The surface that this nanobody covered, on a peroxiredoxin from Rhodovulum (possibly a single domain of the protein), was largely helical. It combined acidic side chains with small nonpolar patches of proline and alanine. All structures and binding effects described here came from computation rather than measurement.

Target sequence: MIGRFRQALAAGRRAVAETGPSDPAPQPVLALLALDETGRWVEGMRDRHLAAARAIGARALFVLSPHSARDFAGAGLLCEFLPLPEDLARTTGDGPGAIALYRQNRLRLILDKWGVQECRWAGDSAADLVAAWSPERDPRLRPIRFLPAPGGRSGGTAVNH

Starting nanobody sequence: QVQLVESGGGSVQAGGSLRLSCAASGRDFEYYTMAWFRQAPGKERENVAVITSLAGRTYYAESVKGRFTISRDNAKNTVYLQMNSLKPEDTAVYYCAASEAYRRRRREESGYDYWGQGTQVTVSS

Modelled complex:
């Protein structure tokens, strides 16, 4: 009953298998990881991400920091929160290595929760998380297609060594 | 707690090259944002270049773009500044800096927690 409970409250019982149609495949989720982005630039980024998700029939997920979330505010947005390193350092006193591991694990749990396969990203804090994402070295990490968000204000260039 | 020691400064003629090094002590070097700043006589200290932690993204002052390259070697706990096509205007004391908390103000002095002693670079005409 419990596994079919929410469907059963609307339609019927799992035990008899004739009570509902086969569930459709879950709607995909397109994530935007935007931890540093603030100000009027954010409205354009938010709207472009909503449009990108709509174009492929996906739900838009926003992975934000308390810092960036101030400008992403809007009713009905699907949001997850991931702190900036400086905020964690201030509140925990932990060193940068421990903070980086916590943030990576938090991102893994978020992306797993929503079944994310593609994640757009902007800003240096996000860039560090993307650079650390290595399924080859950590089998807990799923392959995620990380793509820079169009129109982001990150001015940096990745260094090749 | 991180200690930073610069080296590689010196005198060079205009058009020449120098390579600055910054050796960092301590753990977790790969998680620090590193930067080079400089202070010419009578001027405020200014950011020259930044290299972020894991992603290794780089940022340059407009006056040095195309001439200077910041890099890091995490196995050696070292940051480098390759300075090519040097000009007399590049004459300054160069400082290595590290940010423990990945501060967003990466082009400002207030964004950095640890500083080296500085190394003199002199570019003669």

Residues are numbered sequentially along each chain, without an antibody numbering scheme. At the start, the binder's CDR1 loop rested on target P96, G97 and A100. CDR2 met target D124, A127 and D128, while CDR3 reached target H67, L84, P85, E86, P96 and D124. Each step mutated the best design so far at several positions together, so explanations involving any one mutation are inferences.

The first step combined T33V in CDR1 with A101L in CDR3. Binder T33 had no steady contact, while A101 lay against target E86 and shared a backbone hydrogen bond with it. Relative to the starting design, the pair strengthened the predicted interaction, and both were kept. V33 made no steady contact either, but L101 traded target E86 for P85, P96 and I99, a nonpolar patch that plausibly suited leucine. Binder Y102 also gained a hydrogen bond to target D36.

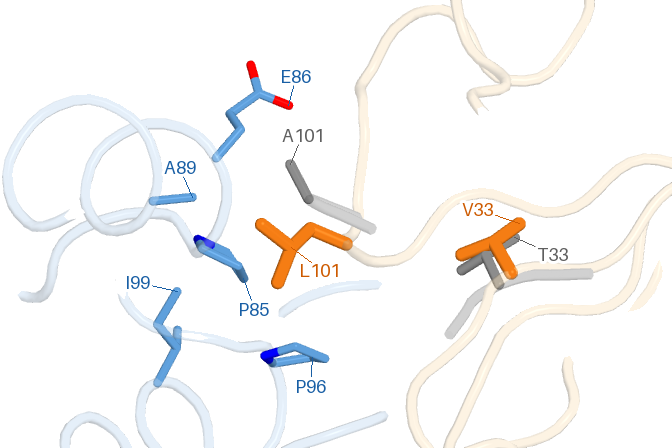
A101L and T33V are shown with target P85, E86, A89, P96 and I99, with old side chains gray, new ones orange and target residues blue. The close-ups each come from a single predicted structure, whose polar contacts are dashed; a bond that most other predictions lack is treated as absent in the text.

Step 2 introduced D28G, Y59S and R106G. Binder D28 grazed target P96 and G97, Y59 hydrogen-bonded to target D124 and packed on G155 and G156, and R106 formed a salt bridge with D124. The mutations appeared to impair modeled binding severely and were discarded. No reliable pose emerged, perhaps because the aspartate had lost two partners at once.

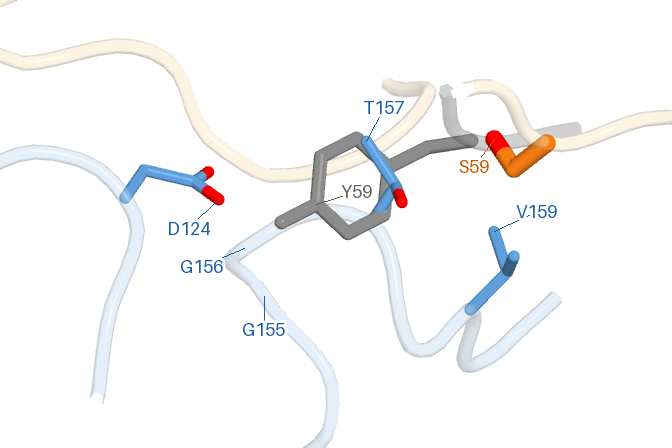
Y59S is shown with target D124, G155, G156, T157 and V159.

Step 3 brought together G56Q, E100A and L101Y. Binder G56 brushed target T157 and V159, E100 brushed target P96, and L101 occupied its nonpolar patch. Modeling indicated enhanced binding, and this became the best design so far. Q56 had no steady contact, but binder A100 packed on target P96, and Y101 on target P85, E86 and A89. A small nonpolar group probably suited the proline better than a carboxylate had, and tyrosine offered a broad packing face.

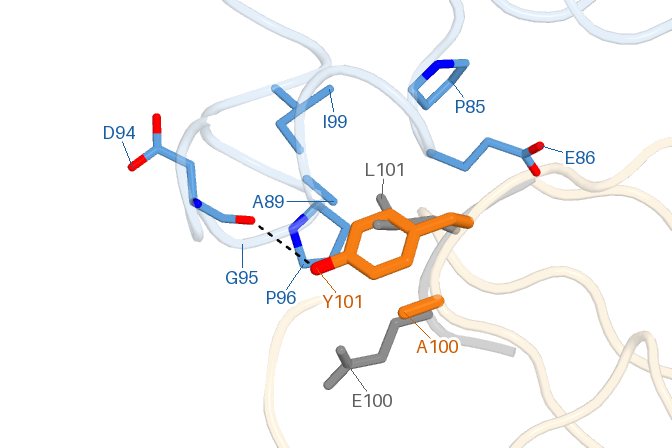
L101Y and E100A are shown with target residues including P85, E86, A89 and P96.

In step 4 the mutations were D28S, L54V and R103Y. Binder D28 still grazed target P96 and G97, L54 packed on and made a backbone hydrogen bond to target D128, and R103 lay against target E86. Predicted affinity worsened, and none was retained. S28 changed little, V54 added target A131 and A132, and Y103 moved to target D124, S125 and D128, hydrogen-bonding to the last. Those gains left the result unexplained, although removing a positive charge near acidic residues may have been costly.

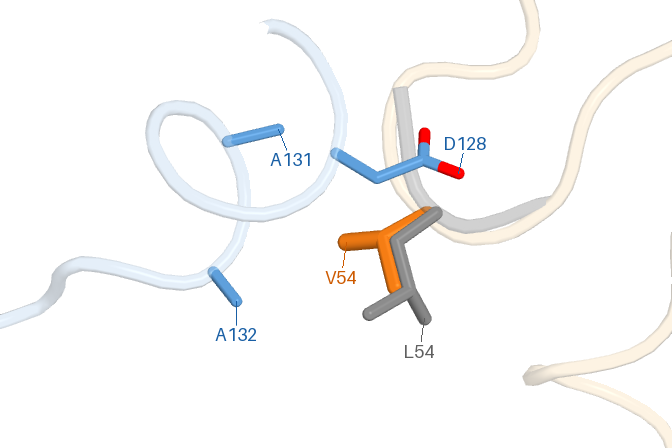
L54V is shown with target D128, A131 and A132.

Step 5 changed CDR3 through A100L, R107D and E109P. Binder A100 packed on target P96, whereas R107 and E109 had no steady contacts. Relative to the best design so far, the computed interaction grew stronger, and all three were carried forward. The pose shifted: L100 stayed on target P96, binder R57 gained target W121, and binder Y102 gained target P85 and a backbone hydrogen bond to E86. Leucine may have covered the proline more fully. D107 and P109 made no steady contact but could have altered the loop's shape.

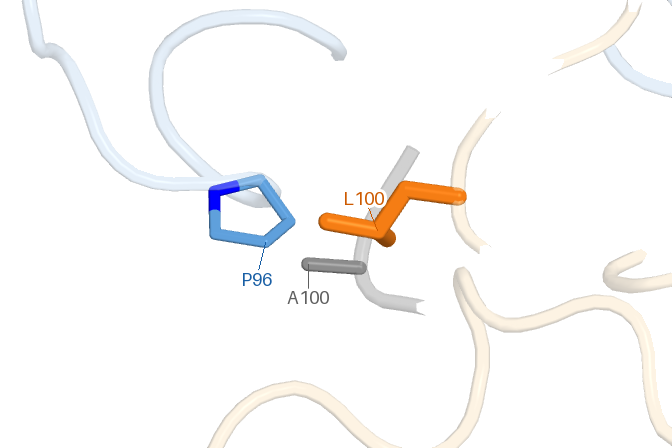
A100L is shown with target P96.

Step 6 applied Y32G, S53E and Y101D. Binder Y32 just reached target P96, S53 hydrogen-bonded to target D128, and Y101 packed on target E86. These mutations appeared to damage predicted binding greatly and were dropped. The complex could not be placed with confidence. Two new carboxylates, each introduced beside an acidic target residue, made charge repulsion a likely cause.

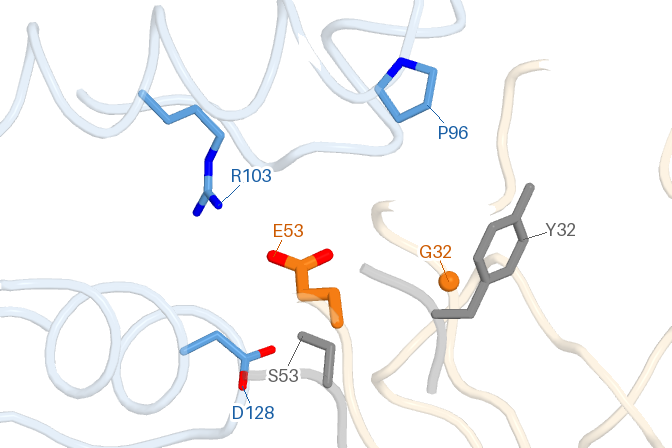
S53E and Y32G are shown with target P96, R103 and D128.

Step 7 tested D28E, R57M and R103Y. Binder D28 packed on target P96, and R57 lay on target W121 and A127 while forming a salt bridge with D124. Binder R103 now packed on target H67, L84 and E86, with a backbone hydrogen bond to E86 and a salt bridge to D87, despite the like charge of nearby R90. The model suggested impaired binding, and the variant was set aside. In a shifted pose, E28 gained a hydrogen bond to the backbone of target G97, but M57 kept only target A127 and Y103 scarcely reached target E86. Losing two salt bridges probably outweighed the gain.

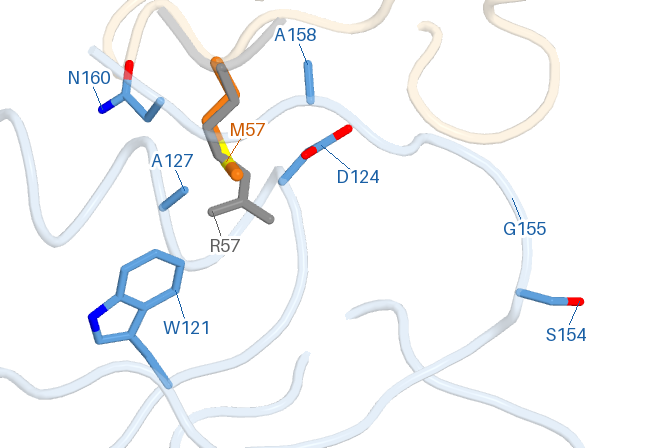
R57M is shown with target residues including W121, D124 and A127.

Step 8 comprised T52R, S53H and L100F. Binder T52 packed on target D124, S53 hydrogen-bonded to target D128, and L100 rested on target P96. Predicted affinity fell sharply, so the best design so far stood. No dependable pose was found. Arginine might seem a natural partner for aspartate, but all three replacements were larger and may have crowded the interface.

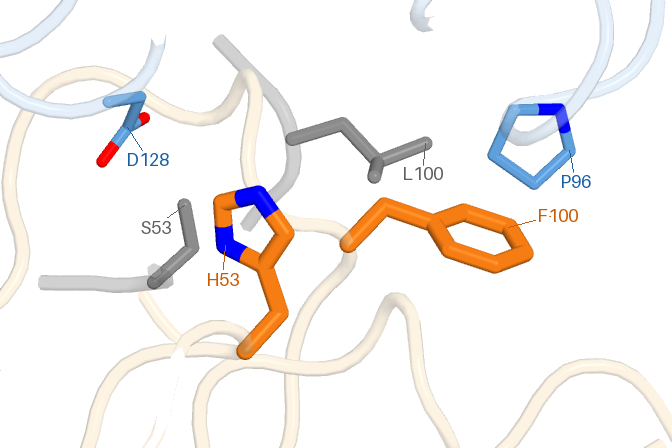
L100F and S53H are shown with target P96 and D128.

Step 9 paired Y32F with R57G. Binder Y32 had only marginal contact with target P96, whereas R57 engaged target W121, D124 and A127. The pair made the computed interaction far weaker and was discarded. Without a trustworthy pose the cause was uncertain, but Y32F removed only a hydroxyl, while R57G removed both a charge and a long packing surface.

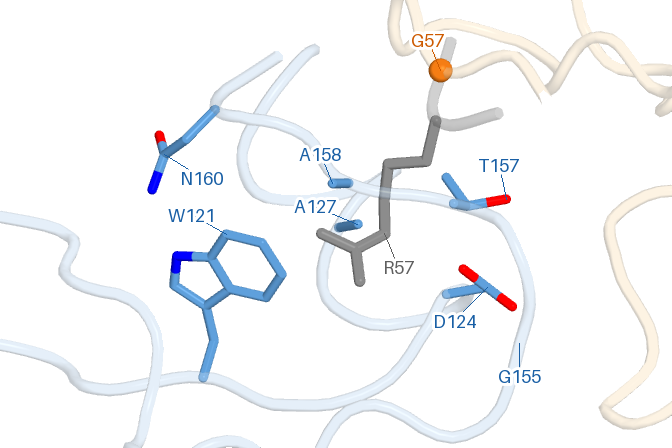
R57G is shown with target residues including W121, D124 and A127.

Step 10 introduced D28K, L54F and A55V. Binder D28 touched target P96. L54 and A55 each packed on target D128 and hydrogen-bonded to it through the backbone, and A55 also met target A127. The mutations appeared to impair modeled binding badly, and none was kept. The pose was unresolved. Added bulk may have held the CDR2 backbone away from the aspartate, although the charge reversal at binder position 28 could also have mattered.

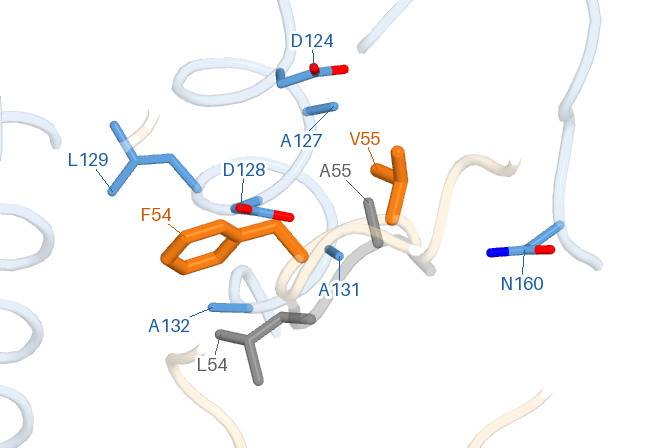
L54F and A55V, laid onto the earlier design's pose, are shown with target residues including A127, D128, A131 and A132.

Step 11 combined L54F, R57G and L100V. Binder L54 contacted target D128, R57 held its salt bridge to target D124, and L100 covered target P96. Modeling pointed to a large loss of binding, and the variant was dropped. No convincing pose formed, plausibly because CDR2 was disturbed at both aspartates.

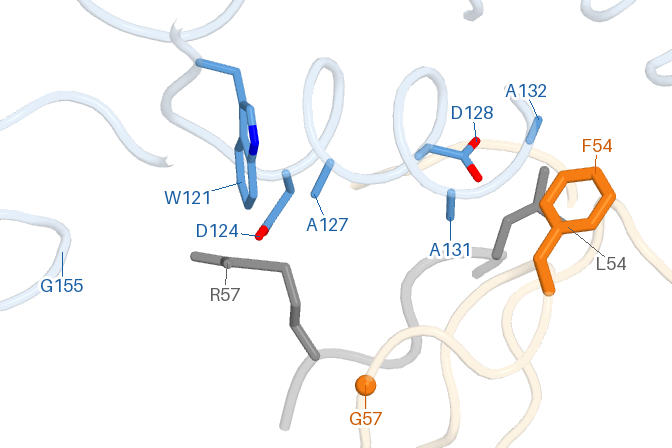
R57G and L54F are shown with target residues including W121, D124, A127 and D128.

In step 12 the mutations were L54Y, Y59D and L100D. The original binder residues met target D128, D124 and P96, respectively. Expected affinity dropped steeply, and all three were abandoned. The pose was again uncertain. D59 would have placed a negative charge near target D124, and D100 a charged group against the nonpolar proline ring.

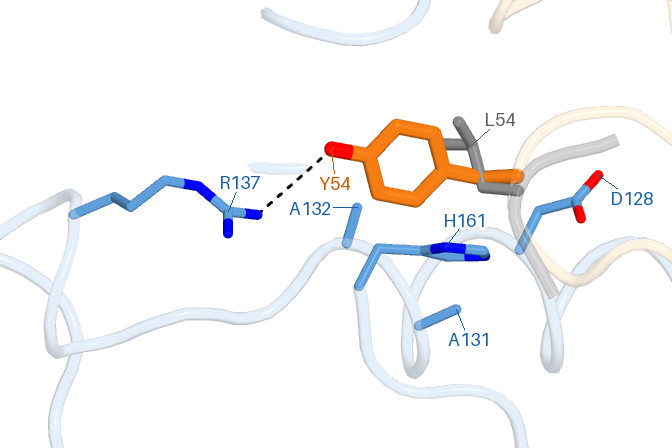
L54Y is shown with target residues including D128, A131 and A132.

Step 13 applied R57G, Y59W and Y102L. Binder R57 and Y59 both engaged target D124. Binder Y102 packed on target D36, P85, D124 and S125, hydrogen-bonded to D128, and made its backbone hydrogen bond to E86. Against the best design so far, the predicted interaction was much weaker, and the mutations were not kept. No reliable pose remained, probably because three polar partners of the aspartates had been replaced together.

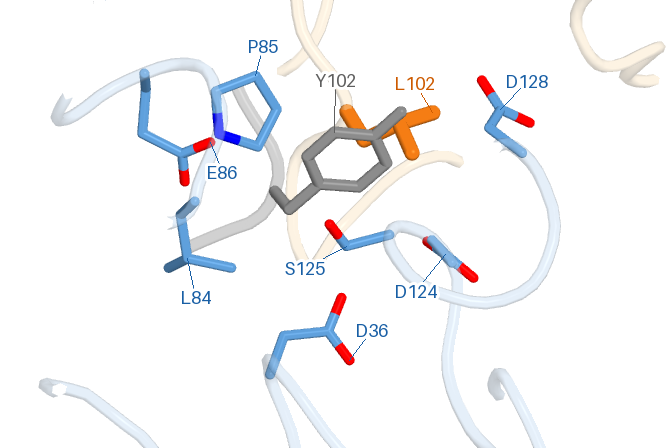
Y102L is shown with target D36, L84, P85, E86, D124, S125 and D128.

Step 14 paired L54Y with Y59F. Binder L54 sat on target D128, and Y59 packed on and hydrogen-bonded to target D124. The pair appeared to impair computed binding severely and was discarded. Y54 kept its backbone hydrogen bond and added target A131 and A132. F59 packed on target D124 and G155 through T157 but lost the hydrogen bond. Wider packing seemingly could not replace the hydroxyl, though the contacts hardly explained so large a decline.

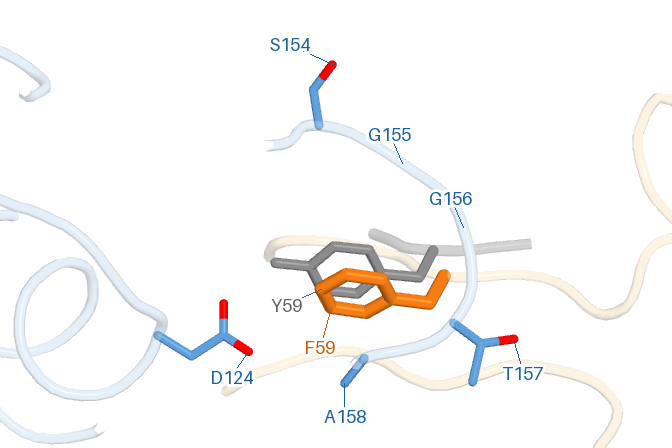
Y59F is shown with target D124 and S154 through A158.

Step 15 tested Y32F, T58D and R103K. Binder Y32 grazed target P96, T58 had no steady contact, and R103 lay along target H67, L84, E86 and D87. The model indicated far poorer binding, leaving the best design so far unchanged. No pose could be trusted. Lysine preserved the charge but lacked arginine's flat guanidinium group, and D58 added negative charge to a loop facing aspartates. Either could have contributed, as could Y32F.

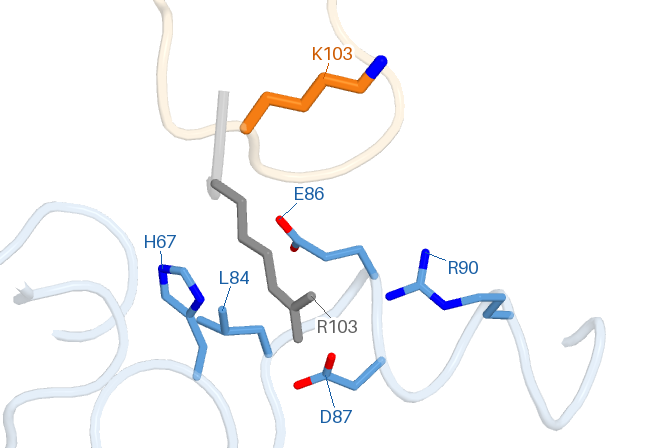
R103K, laid onto the earlier design's pose, is shown with target H67, L84, E86, D87 and R90.

Step 16 combined Y59E with Y101W. Binder Y59 hydrogen-bonded to target D124, and Y101 packed on target E86. Predicted affinity worsened greatly, and neither was retained. The pose shifted, with E59 losing steady contact and W101 packing on target P85, P96, I99 and D128. Binder T52 lost target D124, and L54 lost its hydrogen bond to target D128. Repulsion from the glutamate or the bulk of tryptophan may have dislodged CDR2.

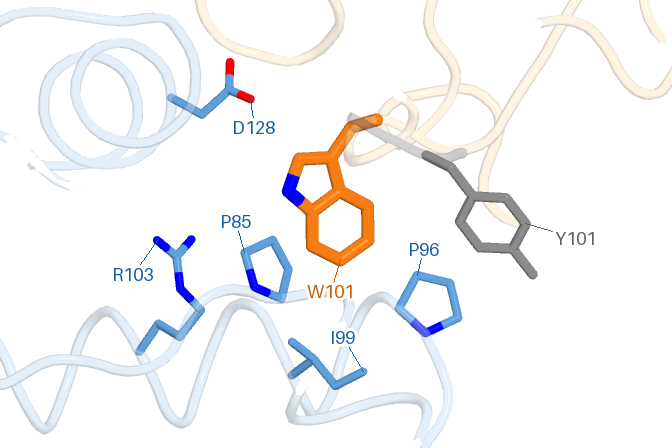
Y101W is shown with target P85, P96, I99, R103 and D128, with the old binder laid onto the new pose.

Step 17 introduced S53A, Y101L and Y102F. Binder S53 and Y102 each hydrogen-bonded to target D128, while Y101 rested on target E86. The mutations weakened the modeled interaction and were set aside. In a shifted pose, A53 only brushed target D128 and L101 only brushed target E86. F102 kept much of its packing and its backbone hydrogen bond, but both side-chain hydrogen bonds to target D128 were gone, a likely cost.

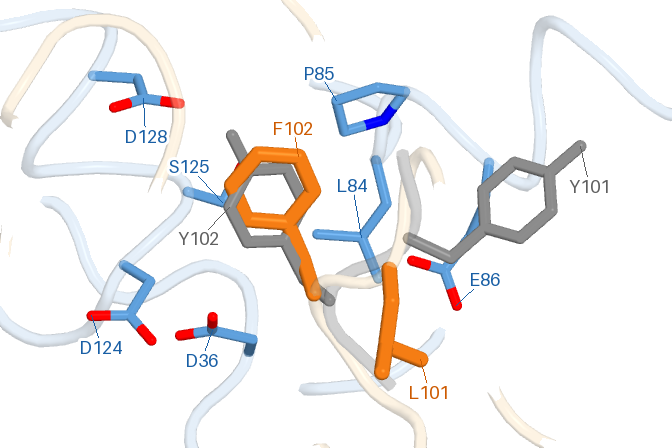
Y102F and Y101L are shown with target residues including D36, P85, E86, D124 and D128.

Step 18 restored earlier residues through Q56G, L100A and Y101L. Binder Q56 had no steady contact, L100 packed on target P96, and Y101 on target E86. The reversions appeared to impair predicted binding and were dropped. The pose moved, and although binder A100 still met target P96, L101 merely grazed target P85 and A89. Binder R57 lost target W121, and Y102 lost target D36 and P85. The larger residues at 100 and 101 may have helped seat these other contacts.

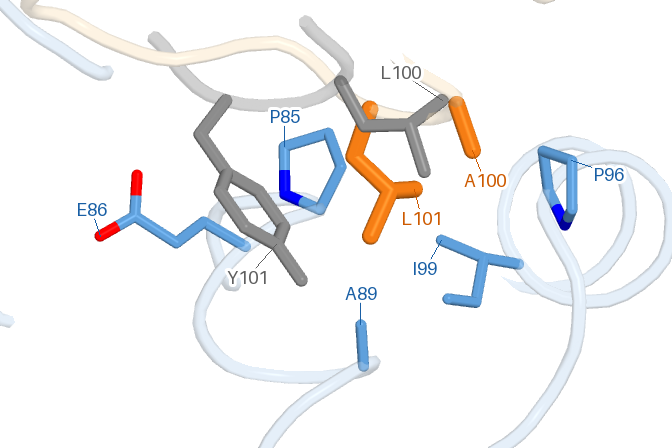
L100A and Y101L are shown with target P85, E86, A89, P96 and I99.

The best design overall was the one from step 5, carrying T33V, G56Q, E100L, A101Y, R107D and E109P. It was predicted to bind far better than the starting nanobody, with moderate confidence in the modeled interface.

Final nanobody sequence: QVQLVESGGGSVQAGGSLRLSCAASGRDFEYYVMAWFRQAPGKERENVAVITSLAQRTYYAESVKGRFTISRDNAKNTVYLQMNSLKPEDTAVYYCAASLYYRRRRDEPSGYDYWGQGTQVTVSS

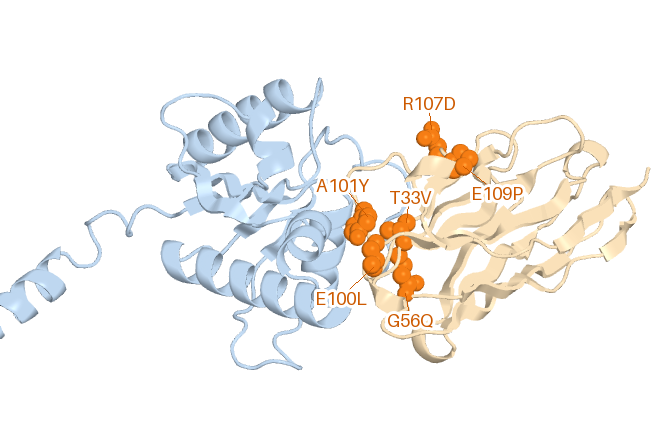
The whole final complex is shown with the target pale blue, the binder pale orange, and side chains that differ from the start as orange spheres.

The predictions favored a binder that supplied hydrogen bonds and positive charge to the target's acidic residues. Target D124 was served by arginine at binder position 57 and tyrosine at 59. Target D128 took hydrogen bonds from serine at 53, tyrosine at 102, and the backbone of leucine 54 and alanine 55. Around target E86 and D87, the models preferred tyrosine at binder position 101 and arginine at 103. Target P96 was well matched by leucine at binder position 100, with Y31 also packing there.

The predictions disfavored acidic residues facing the target's carboxylates, added bulk at binder positions 52 to 55, removal of the hydroxyls at 53, 59 and 102, and replacement of the arginines at 57 and 103. Extra packing did not rescue variants that had lost these polar interactions. Because no mutation was tested alone, these preferences were best supported where they recurred, especially at binder positions 54, 57 and 59.